The target is an AlpA family phage regulatory protein: MSDITWHRPEFQGKDDQLVSLAGVAVFAGVTRAAVSNWRKRHDFPKPVMTAGRTVWVVRTEAETWLASRSTQSATDTETKRAALEAREARQAIALATTRKKLRELRQQH

The starting binder is a nanobody, numbered sequentially along its chain: QLQLVESGGGLVQAGGSMRLSCAASRNIFFFIMGWHRQAPGKQRELVAKIGLYNPEYADSVKGRFTISRDNTKNTVYLQMNSLKVEDTAVYYCAAFSVVRLPMYWGQGTQVTVSS

Predicted starting complex, target first:
Amino acid sequence: MSDITWHRPEFQGKDDQLVSLAGVAVFAGVTRAAVSNWRKRHDFPKPVMTAGRTVWVVRTEAETWLASRSTQSATDTETKRAALEAREARQAIALATTRKKLRELRQQH
Amino acid sequence: QLQLVESGGGLVQAGGSMRLSCAASRNIFFFIMGWHRQAPGKQRELVAKIGLYNPEYADSVKGRFTISRDNTKNTVYLQMNSLKVEDTAVYYCAAFSVVRLPMYWGQGTQVTVSS
Repeated sequence: MSDITWHRPEFQGKDDQLVSLAGVAVFAGVTRAAVSNWRKRHDFPKPVMTAGRTVWVVRTEAETWLASRSTQSATDTETKRAALEAREARQAIALATTRKKLRELRQQH
Repeated sequence: QLQLVESGGGLVQAGGSMRLSCAASRNIFFFIMGWHRQAPGKQRELVAKIGLYNPEYADSVKGRFTISRDNTKNTVYLQMNSLKVEDTAVYYCAAFSVVRLPMYWGQGTQVTVSS
């Protein structure tokens, strides 16, 4: 059973003006953990409504906040680059392992 | 309710370029926007989609097509370069709201690539 709590009751009945943080994560192409970290920033939109585990914010406030992140894109880019480099390193190890196994099988004719 | 109108299709020589546009009737922020295509006798297939910054492409068009969005104009674009005859299809603009609603579709624009 979902409990609904309105933190900004003036938005009751105005669902089209809201967006869930899960929806923000999907739209921005980031994890839910990343959005949870965004919530720690003082300028991140505050909840307007919660339904069970789902947090909703004002749609236009989230749009404005996401647009303002373009001035901080260098930090986000560096985080993404580091994550991609770590993935590349793991994939390189896996590929090297596979190539070694194939070489061993070929030597066992 | 969201209406999508495609434009920019037509006839182009193989190896040529073409840019499709999709005008939306409302703000498209928080919509995952995309282009699909359907060639005669084939199933409709995803060509490209884009959220805020993260485009994704079908393997068959990677490196040749670029999707972009202009949220201030509520418009999505598909730049198609190095066109091949197999790119001939009706191209559809699509929108998926991350809030809750089903997909919205445009009426399509014909792209014909001649050899």

All structures and binding effects described here are predicted by computation, and none has been measured.

Problem: Is the F31Y, L52I, R100I variant predicted to bind more strongly or weakly than the starting nanobody, which serves as the template?

Solution: More weakly. In the template, binder L52 in CDR2 packs against target F27, A28 and L66 and shares a backbone hydrogen bond with F27. Binder F31 only grazes the target, and R100 has no steady contact. The variant has no reliable pose, perhaps because isoleucine branches closer to the backbone than leucine does.

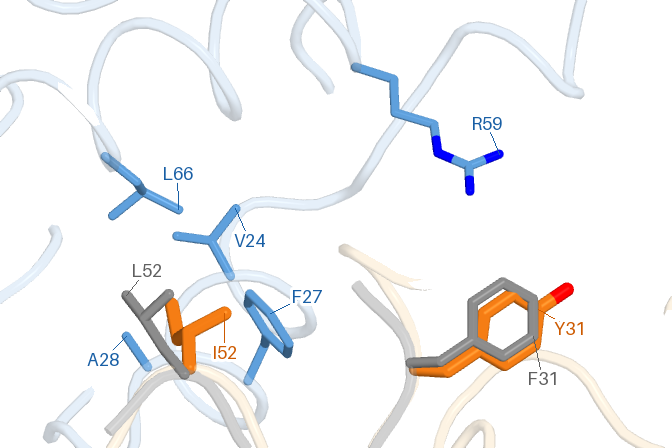
L52I and F31Y are overlaid on the template's pose near target F27, A28 and L66, with old side chains gray, new ones orange and target residues blue. The close-ups each come from a single predicted structure, whose polar contacts are dashed; the discussion ignores those that don't recur across predictions.

Problem: Compared with the template, does the R26F, L52I, V99T variant have improved predicted binding?

Solution: No, it declines. Replacing binder R26 removes a positive charge near target R59, which ought to ease repulsion. However, L52 changes again, and V99T puts a hydroxyl where the binder's CDR3 meets hydrophobic target V19 and W56. These costs may outweigh any relief, though the new contacts are uncertain.

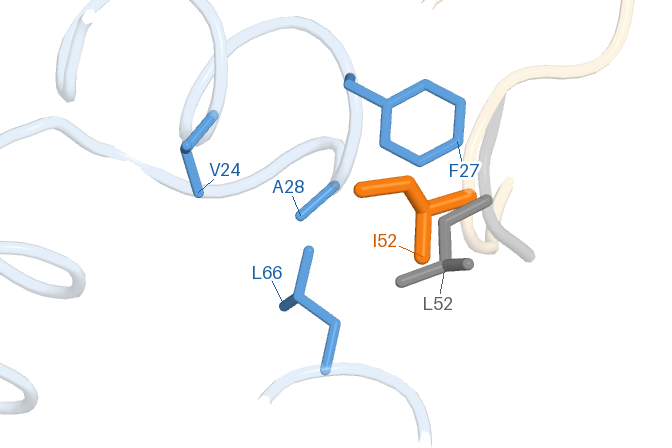
L52I is overlaid on the template's pose beside target V24, F27, A28 and L66.

Problem: Sort F31H, Y53R, L101E into one of three predicted bins: stronger binder, weaker binder or no change.

Solution: Stronger binder, and this variant becomes the template. Binder Y53 only brushes target L66 and S70, whereas R53 packs against S70, plausibly helped by its long, flexible side chain. Binder position 31 still grazes target F27 and R59, and position 101 still lacks a steady partner. Y53R offers the most visible explanation, but the three effects cannot be separated.

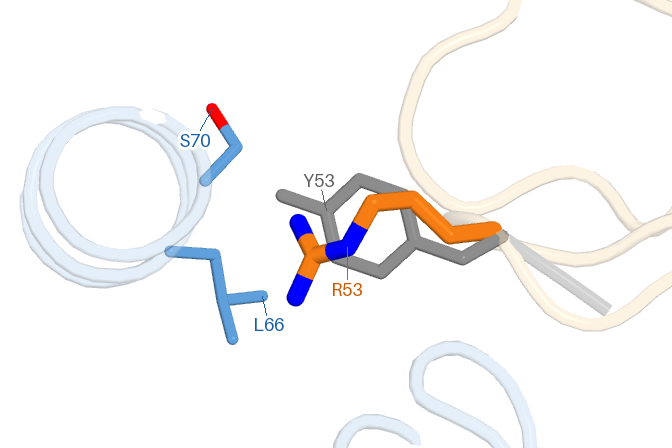
Y53R is shown with target L66 and S70.

Problem: Is the G51I, L52V, V99L variant expected to be a stronger or weaker binder than the template?

Solution: Much weaker, with no dependable placement on the target. Binder G51 lightly touches target F27, so a side chain there may crowd the neighboring backbone hydrogen bond. Valine also shortens the binder's reach at 52, while leucine adds bulk where V99 rests on target V19.

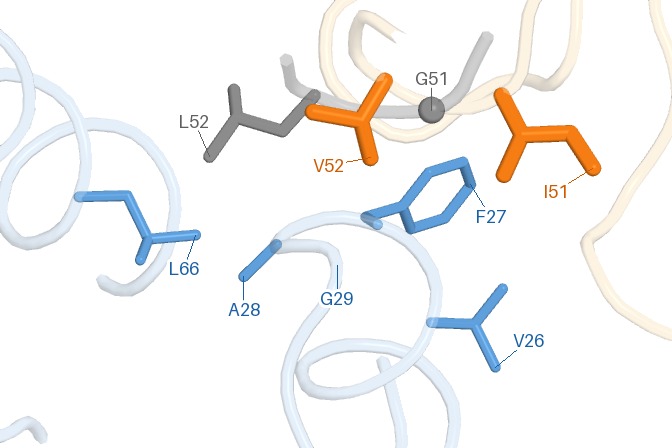
L52V and G51I appear with target V26, F27, A28 and L66.

Problem: Do F30L, G51E and R100K improve modelled binding over the template?

Solution: No, it falls sharply. Binder F30 in CDR1 lies against target V19, F27, R59, A62, E63 and L66, a broad patch that leucine may fill poorly. G51E adds bulk and charge beside target F27. R100K keeps its charge and affects only a glancing contact with target D16, making it a less likely cause.

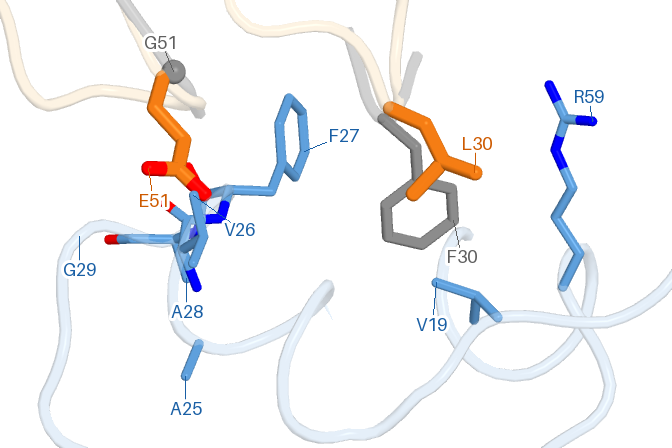
F30L and G51E are placed on the template's pose near target V19, F27 and R59.

Problem: Where does the prediction put F29N, L52M: stronger binder, weaker binder or no change?

Solution: Weaker binder, by a wide margin. Binder F29 packs against target F27, E63 and L66, sharing F27 and L66 with binder L52. Small, polar asparagine and flexible methionine probably loosen this hydrophobic cluster, and no convincing pose remains.

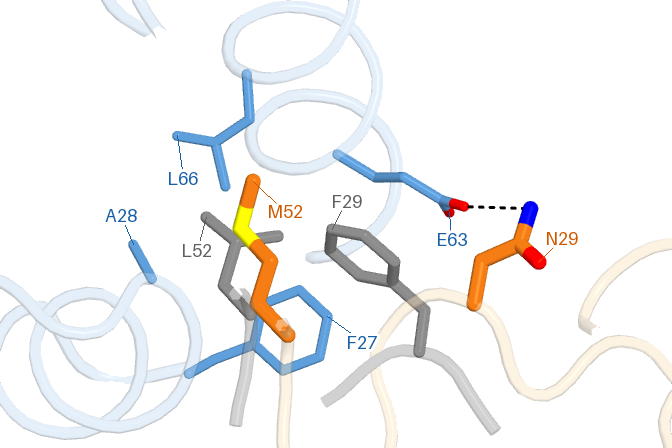
F29N and L52M are shown with target F27, A28, E63 and L66.

Problem: Is the H31Y, L52S, E101G variant computed to bind more strongly or weakly than the template?

Solution: Far more weakly. Binder H31 hardly meets the target and E101 has no steady contact, so suspicion falls on L52S. Serine keeps the backbone atoms for hydrogen bonding but offers little nonpolar surface to target F27, A28 and L66.

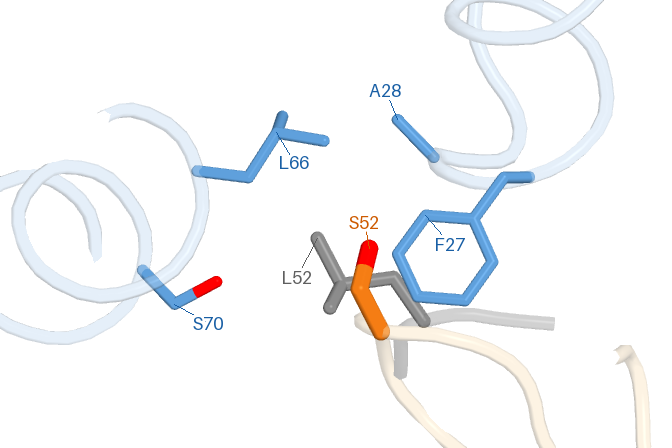
L52S appears beside target F27, A28, L66 and S70.

Problem: Relative to the template, is predicted binding improved by G51V and N54Y?

Solution: No, it declines greatly. These CDR2 residues make only light contact, G51 with target F27 and N54 with target A28 and G29. Yet enlarging both leaves no trustworthy pose, even with binder L52 intact. A light contact may mean that there is little room for anything bigger.

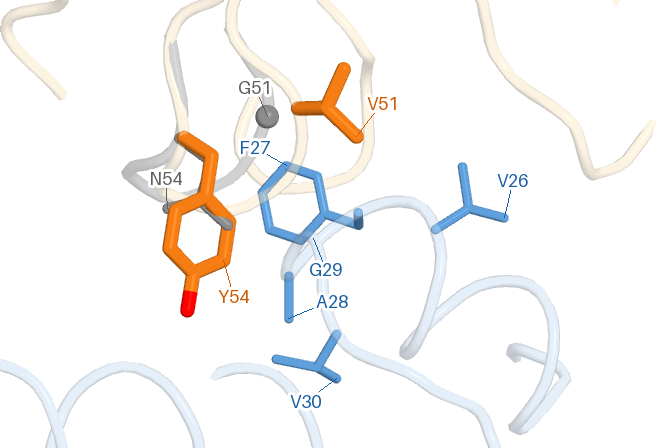
N54Y and G51V are overlaid on the template's pose near target F27, A28 and G29.

Problem: Classify F30W, I32L, L52I by expected binding: stronger, weaker or unchanged.

Solution: Much weaker. All three original binder residues pack against target F27, with I32 also reaching target V26. Every replacement is hydrophobic, but the ring system grows at 30 and the branch points move at 32 and 52. This suggests that the site demands a particular shape as well as nonpolar character.

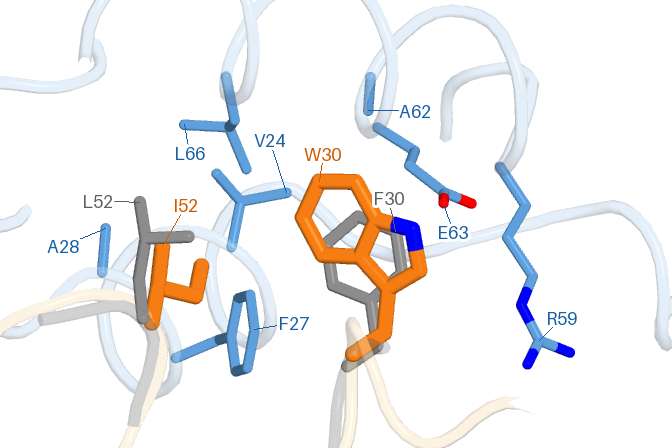
F30W and L52I are placed on the template's pose among target V24, F27, A62 and L66.

Problem: Is the F29R, G51A, V98I variant a stronger or weaker predicted binder than the template?

Solution: Far weaker. Binder V98 in CDR3 sits against target G23, V26 and F27, where isoleucine's extra carbon may not fit. Alanine also enlarges binder position 51, and arginine replaces the packed ring at 29 with a charged chain. Any of these could explain why the variant finds no clear pose.

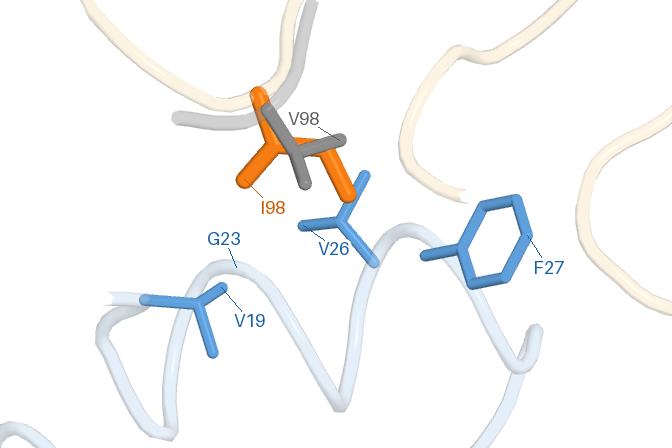
V98I is overlaid on the template's pose beside target V19, G23, V26 and F27.

Problem: Does the F29E, H31Y, L52M variant improve on the template's computed binding?

Solution: No, it drops steeply. Glutamate at binder position 29 gives up aromatic packing against target F27 and L66 and may repel target E63. Methionine changes the fit at 52 at the same time, and the role of tyrosine at the lightly engaged position 31 is unresolved.

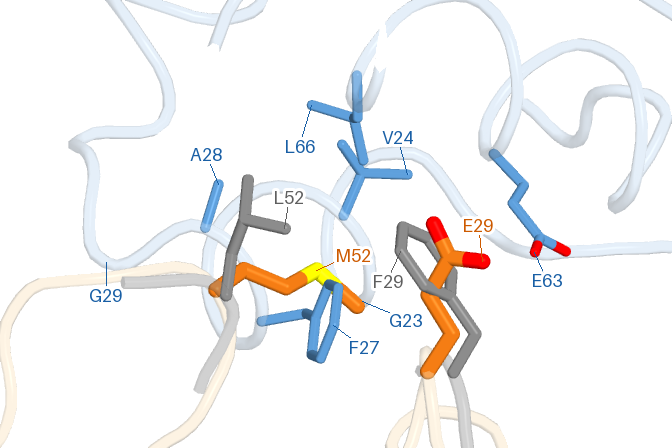
F29E and L52M are placed on the template's pose near target F27, A28, E63 and L66.

Problem: Sort F29Y, F30S, L52F by prediction: stronger binder, weaker binder or no change.

Solution: Much weaker binder. All three original residues contact target F27 and L66. Serine removes the broadly packed ring at binder position 30, tyrosine adds a hydroxyl at 29, and phenylalanine adds bulk at 52. A cavity in one place and crowding in another could account for the loss.

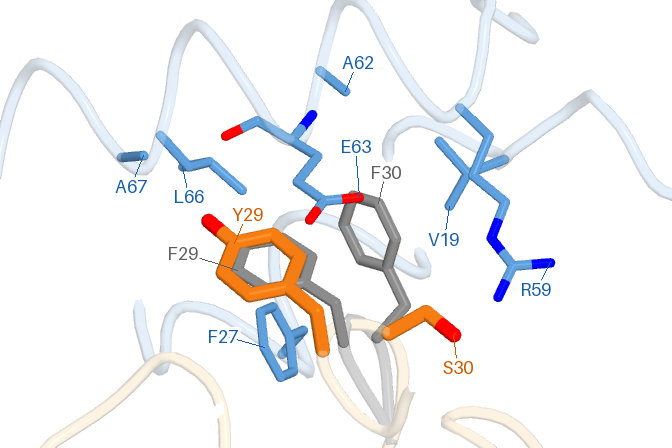
F30S and F29Y are overlaid on the template's pose among target V19, F27, E63 and L66.

Problem: Is the P55A, R100T variant modelled as a stronger or weaker binder than the template?

Solution: Neither, it is about on par, and the template is kept. Binder position 55 has no steady contact as proline or alanine, and R100T loses only a faint touch on target D16. Both positions appear to contribute little to the interface.

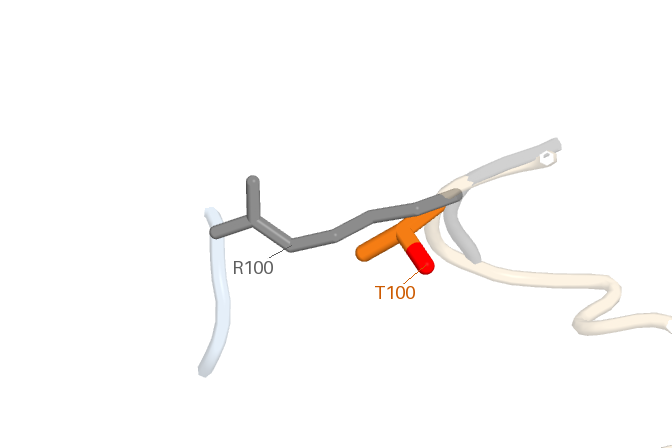
R100T is shown with the template laid onto the variant's pose and no target residue near enough to draw.

Problem: Compared with the template, do F30W and R53S improve predicted binding?

Solution: No, it declines severely, and the pose becomes uncertain. Tryptophan may be too large for the space that binder F30 fills among target V19, F27, A62 and L66. Serine is probably too short to reach target S70 as binder R53 does. Either change, or both, could be responsible.

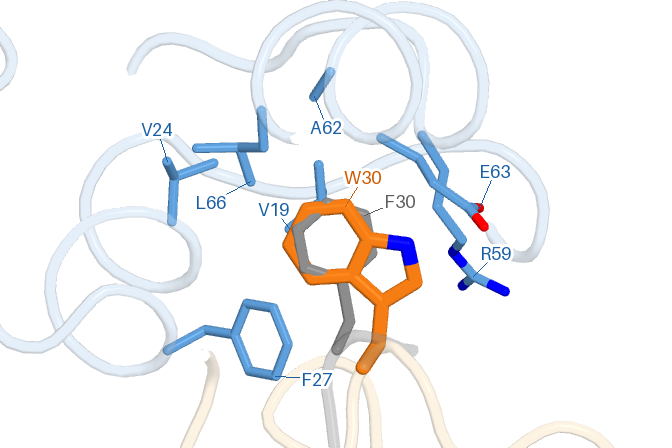
F30W is shown among target V19, F27, R59, A62, E63 and L66.

Problem: Sort P102Q, M103E by expected binding: stronger binder, weaker binder or no change.

Solution: Stronger binder, and both mutations join the template. Neither CDR3 position has a lasting target contact before or after. Nearby, binder V99 gains packing against target R59. Replacing proline might let the loop settle differently, and polar side chains may suit exposed positions, but direct contacts do not explain the gain or single out either mutation.

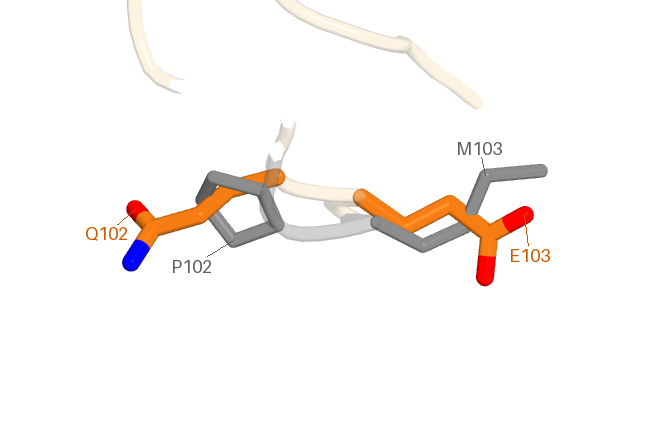
P102Q and M103E are shown with no target residue close enough to draw.

Problem: Is the N27Y, V99G variant predicted to be a stronger or weaker binder than the template?

Solution: Weaker. Binder N27 only skims target R59 and E63, while Y27 packs against E63 and hydrogen bonds to it. Glycine, however, gives up the packing of binder V99 against target V19 and R59. The pose shifts, and the binder's framework residue R69 loses its packing against target F27. These losses seem to outweigh the new hydrogen bond.

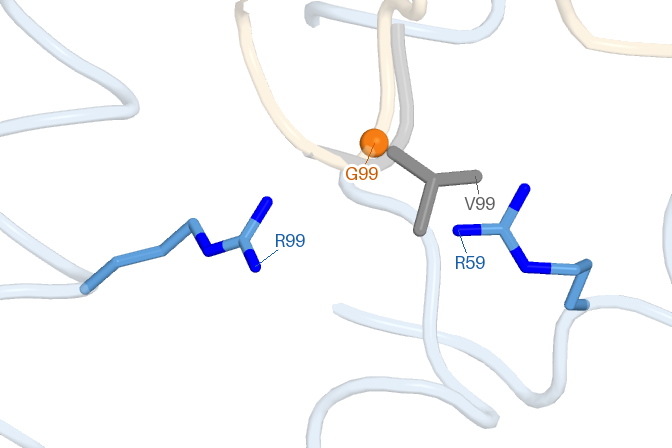
V99G is shown near target R59 and target R99, with the template laid onto the variant's pose.

Problem: Does the L52E, R53W variant have better modelled binding than the template?

Solution: No, it is far worse. Glutamate puts a charge where binder L52 meets nonpolar target F27, A28 and L66. In the current template, binder R53 hydrogen bonds to target S70 and the backbone of target L66, an arrangement that rigid tryptophan is unlikely to reproduce.

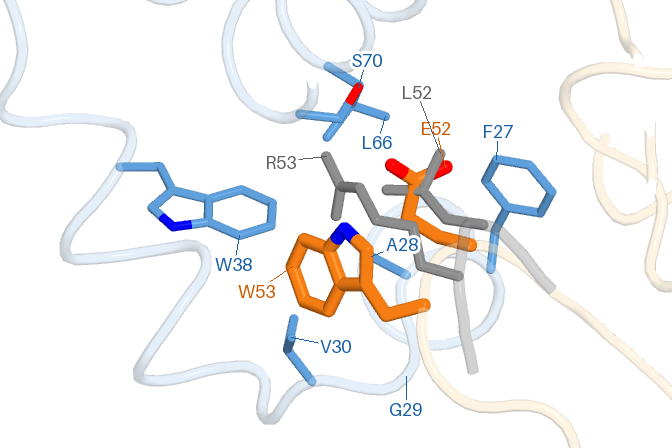
L52E and R53W are overlaid on the template's pose near target F27, A28, L66 and S70.

Problem: Which predicted bin fits F29V, V99Y: stronger binder, weaker binder or no change?

Solution: Much weaker binder, with no reliable pose. Valine probably cannot span target F27, E63 and L66 as binder F29 does, while tyrosine may overfill the place where binder V99 meets target V19 and R59.

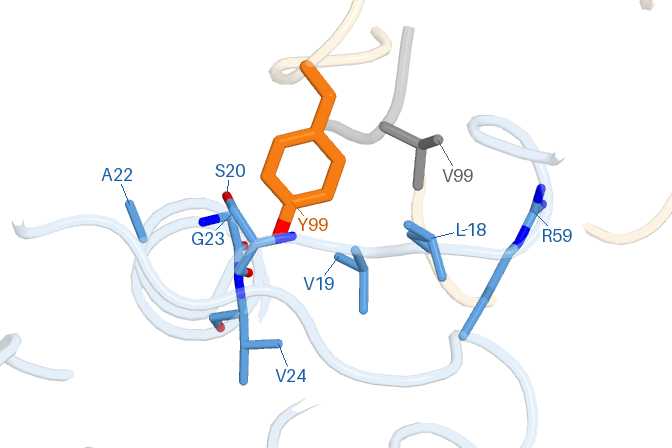
V99Y is placed on the template's pose beside target V19, G23 and R59.

The best design overall carries F31H, Y53R, L101E, P102Q and M103E: QLQLVESGGGLVQAGGSMRLSCAASRNIFFHIMGWHRQAPGKQRELVAKIGLRNPEYADSVKGRFTISRDNTKNTVYLQMNSLKVEDTAVYYCAAFSVVREQEYWGQGTQVTVSS

It is predicted to bind far better than the starting nanobody, though its interface is modelled with only moderate confidence.

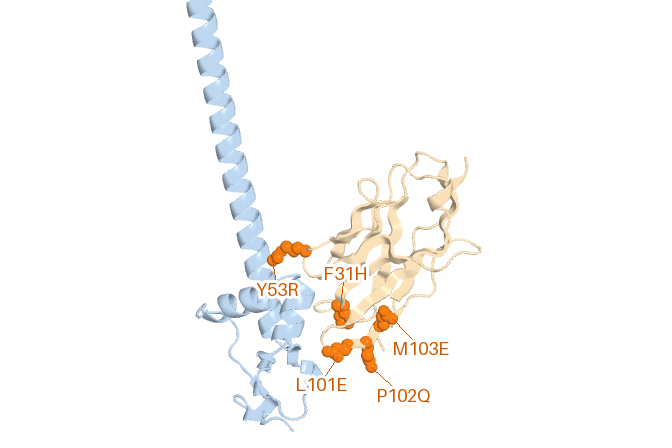
The final complex is shown with the target pale blue, the binder pale orange and the side chains that differ from the start as orange spheres.

The predictions favor a closely fitted hydrophobic cluster around target F27 and L66. On the binder, that means phenylalanine at 29 and 30 and leucine at 52, whose backbone hydrogen bonds to that of target F27. Compact valines at binder positions 98 and 99 extend the interface toward target G23, V19 and R59, and binder R69 rests against target F27. At the edge, arginine at binder position 53 supplies the reach and hydrogen bond donors for target S70 and the L66 backbone. Polar or acidic side chains at binder positions 101 to 103 accompany both gains without steadily touching the target.

The predictions argue against adding a side chain at binder G51, reshaping or charging 29, 30 or 52, and replacing V99. Every variant with such a change is computed to bind more weakly, even when the swap looks conservative, although the mutations always come in groups and their individual costs remain inferred.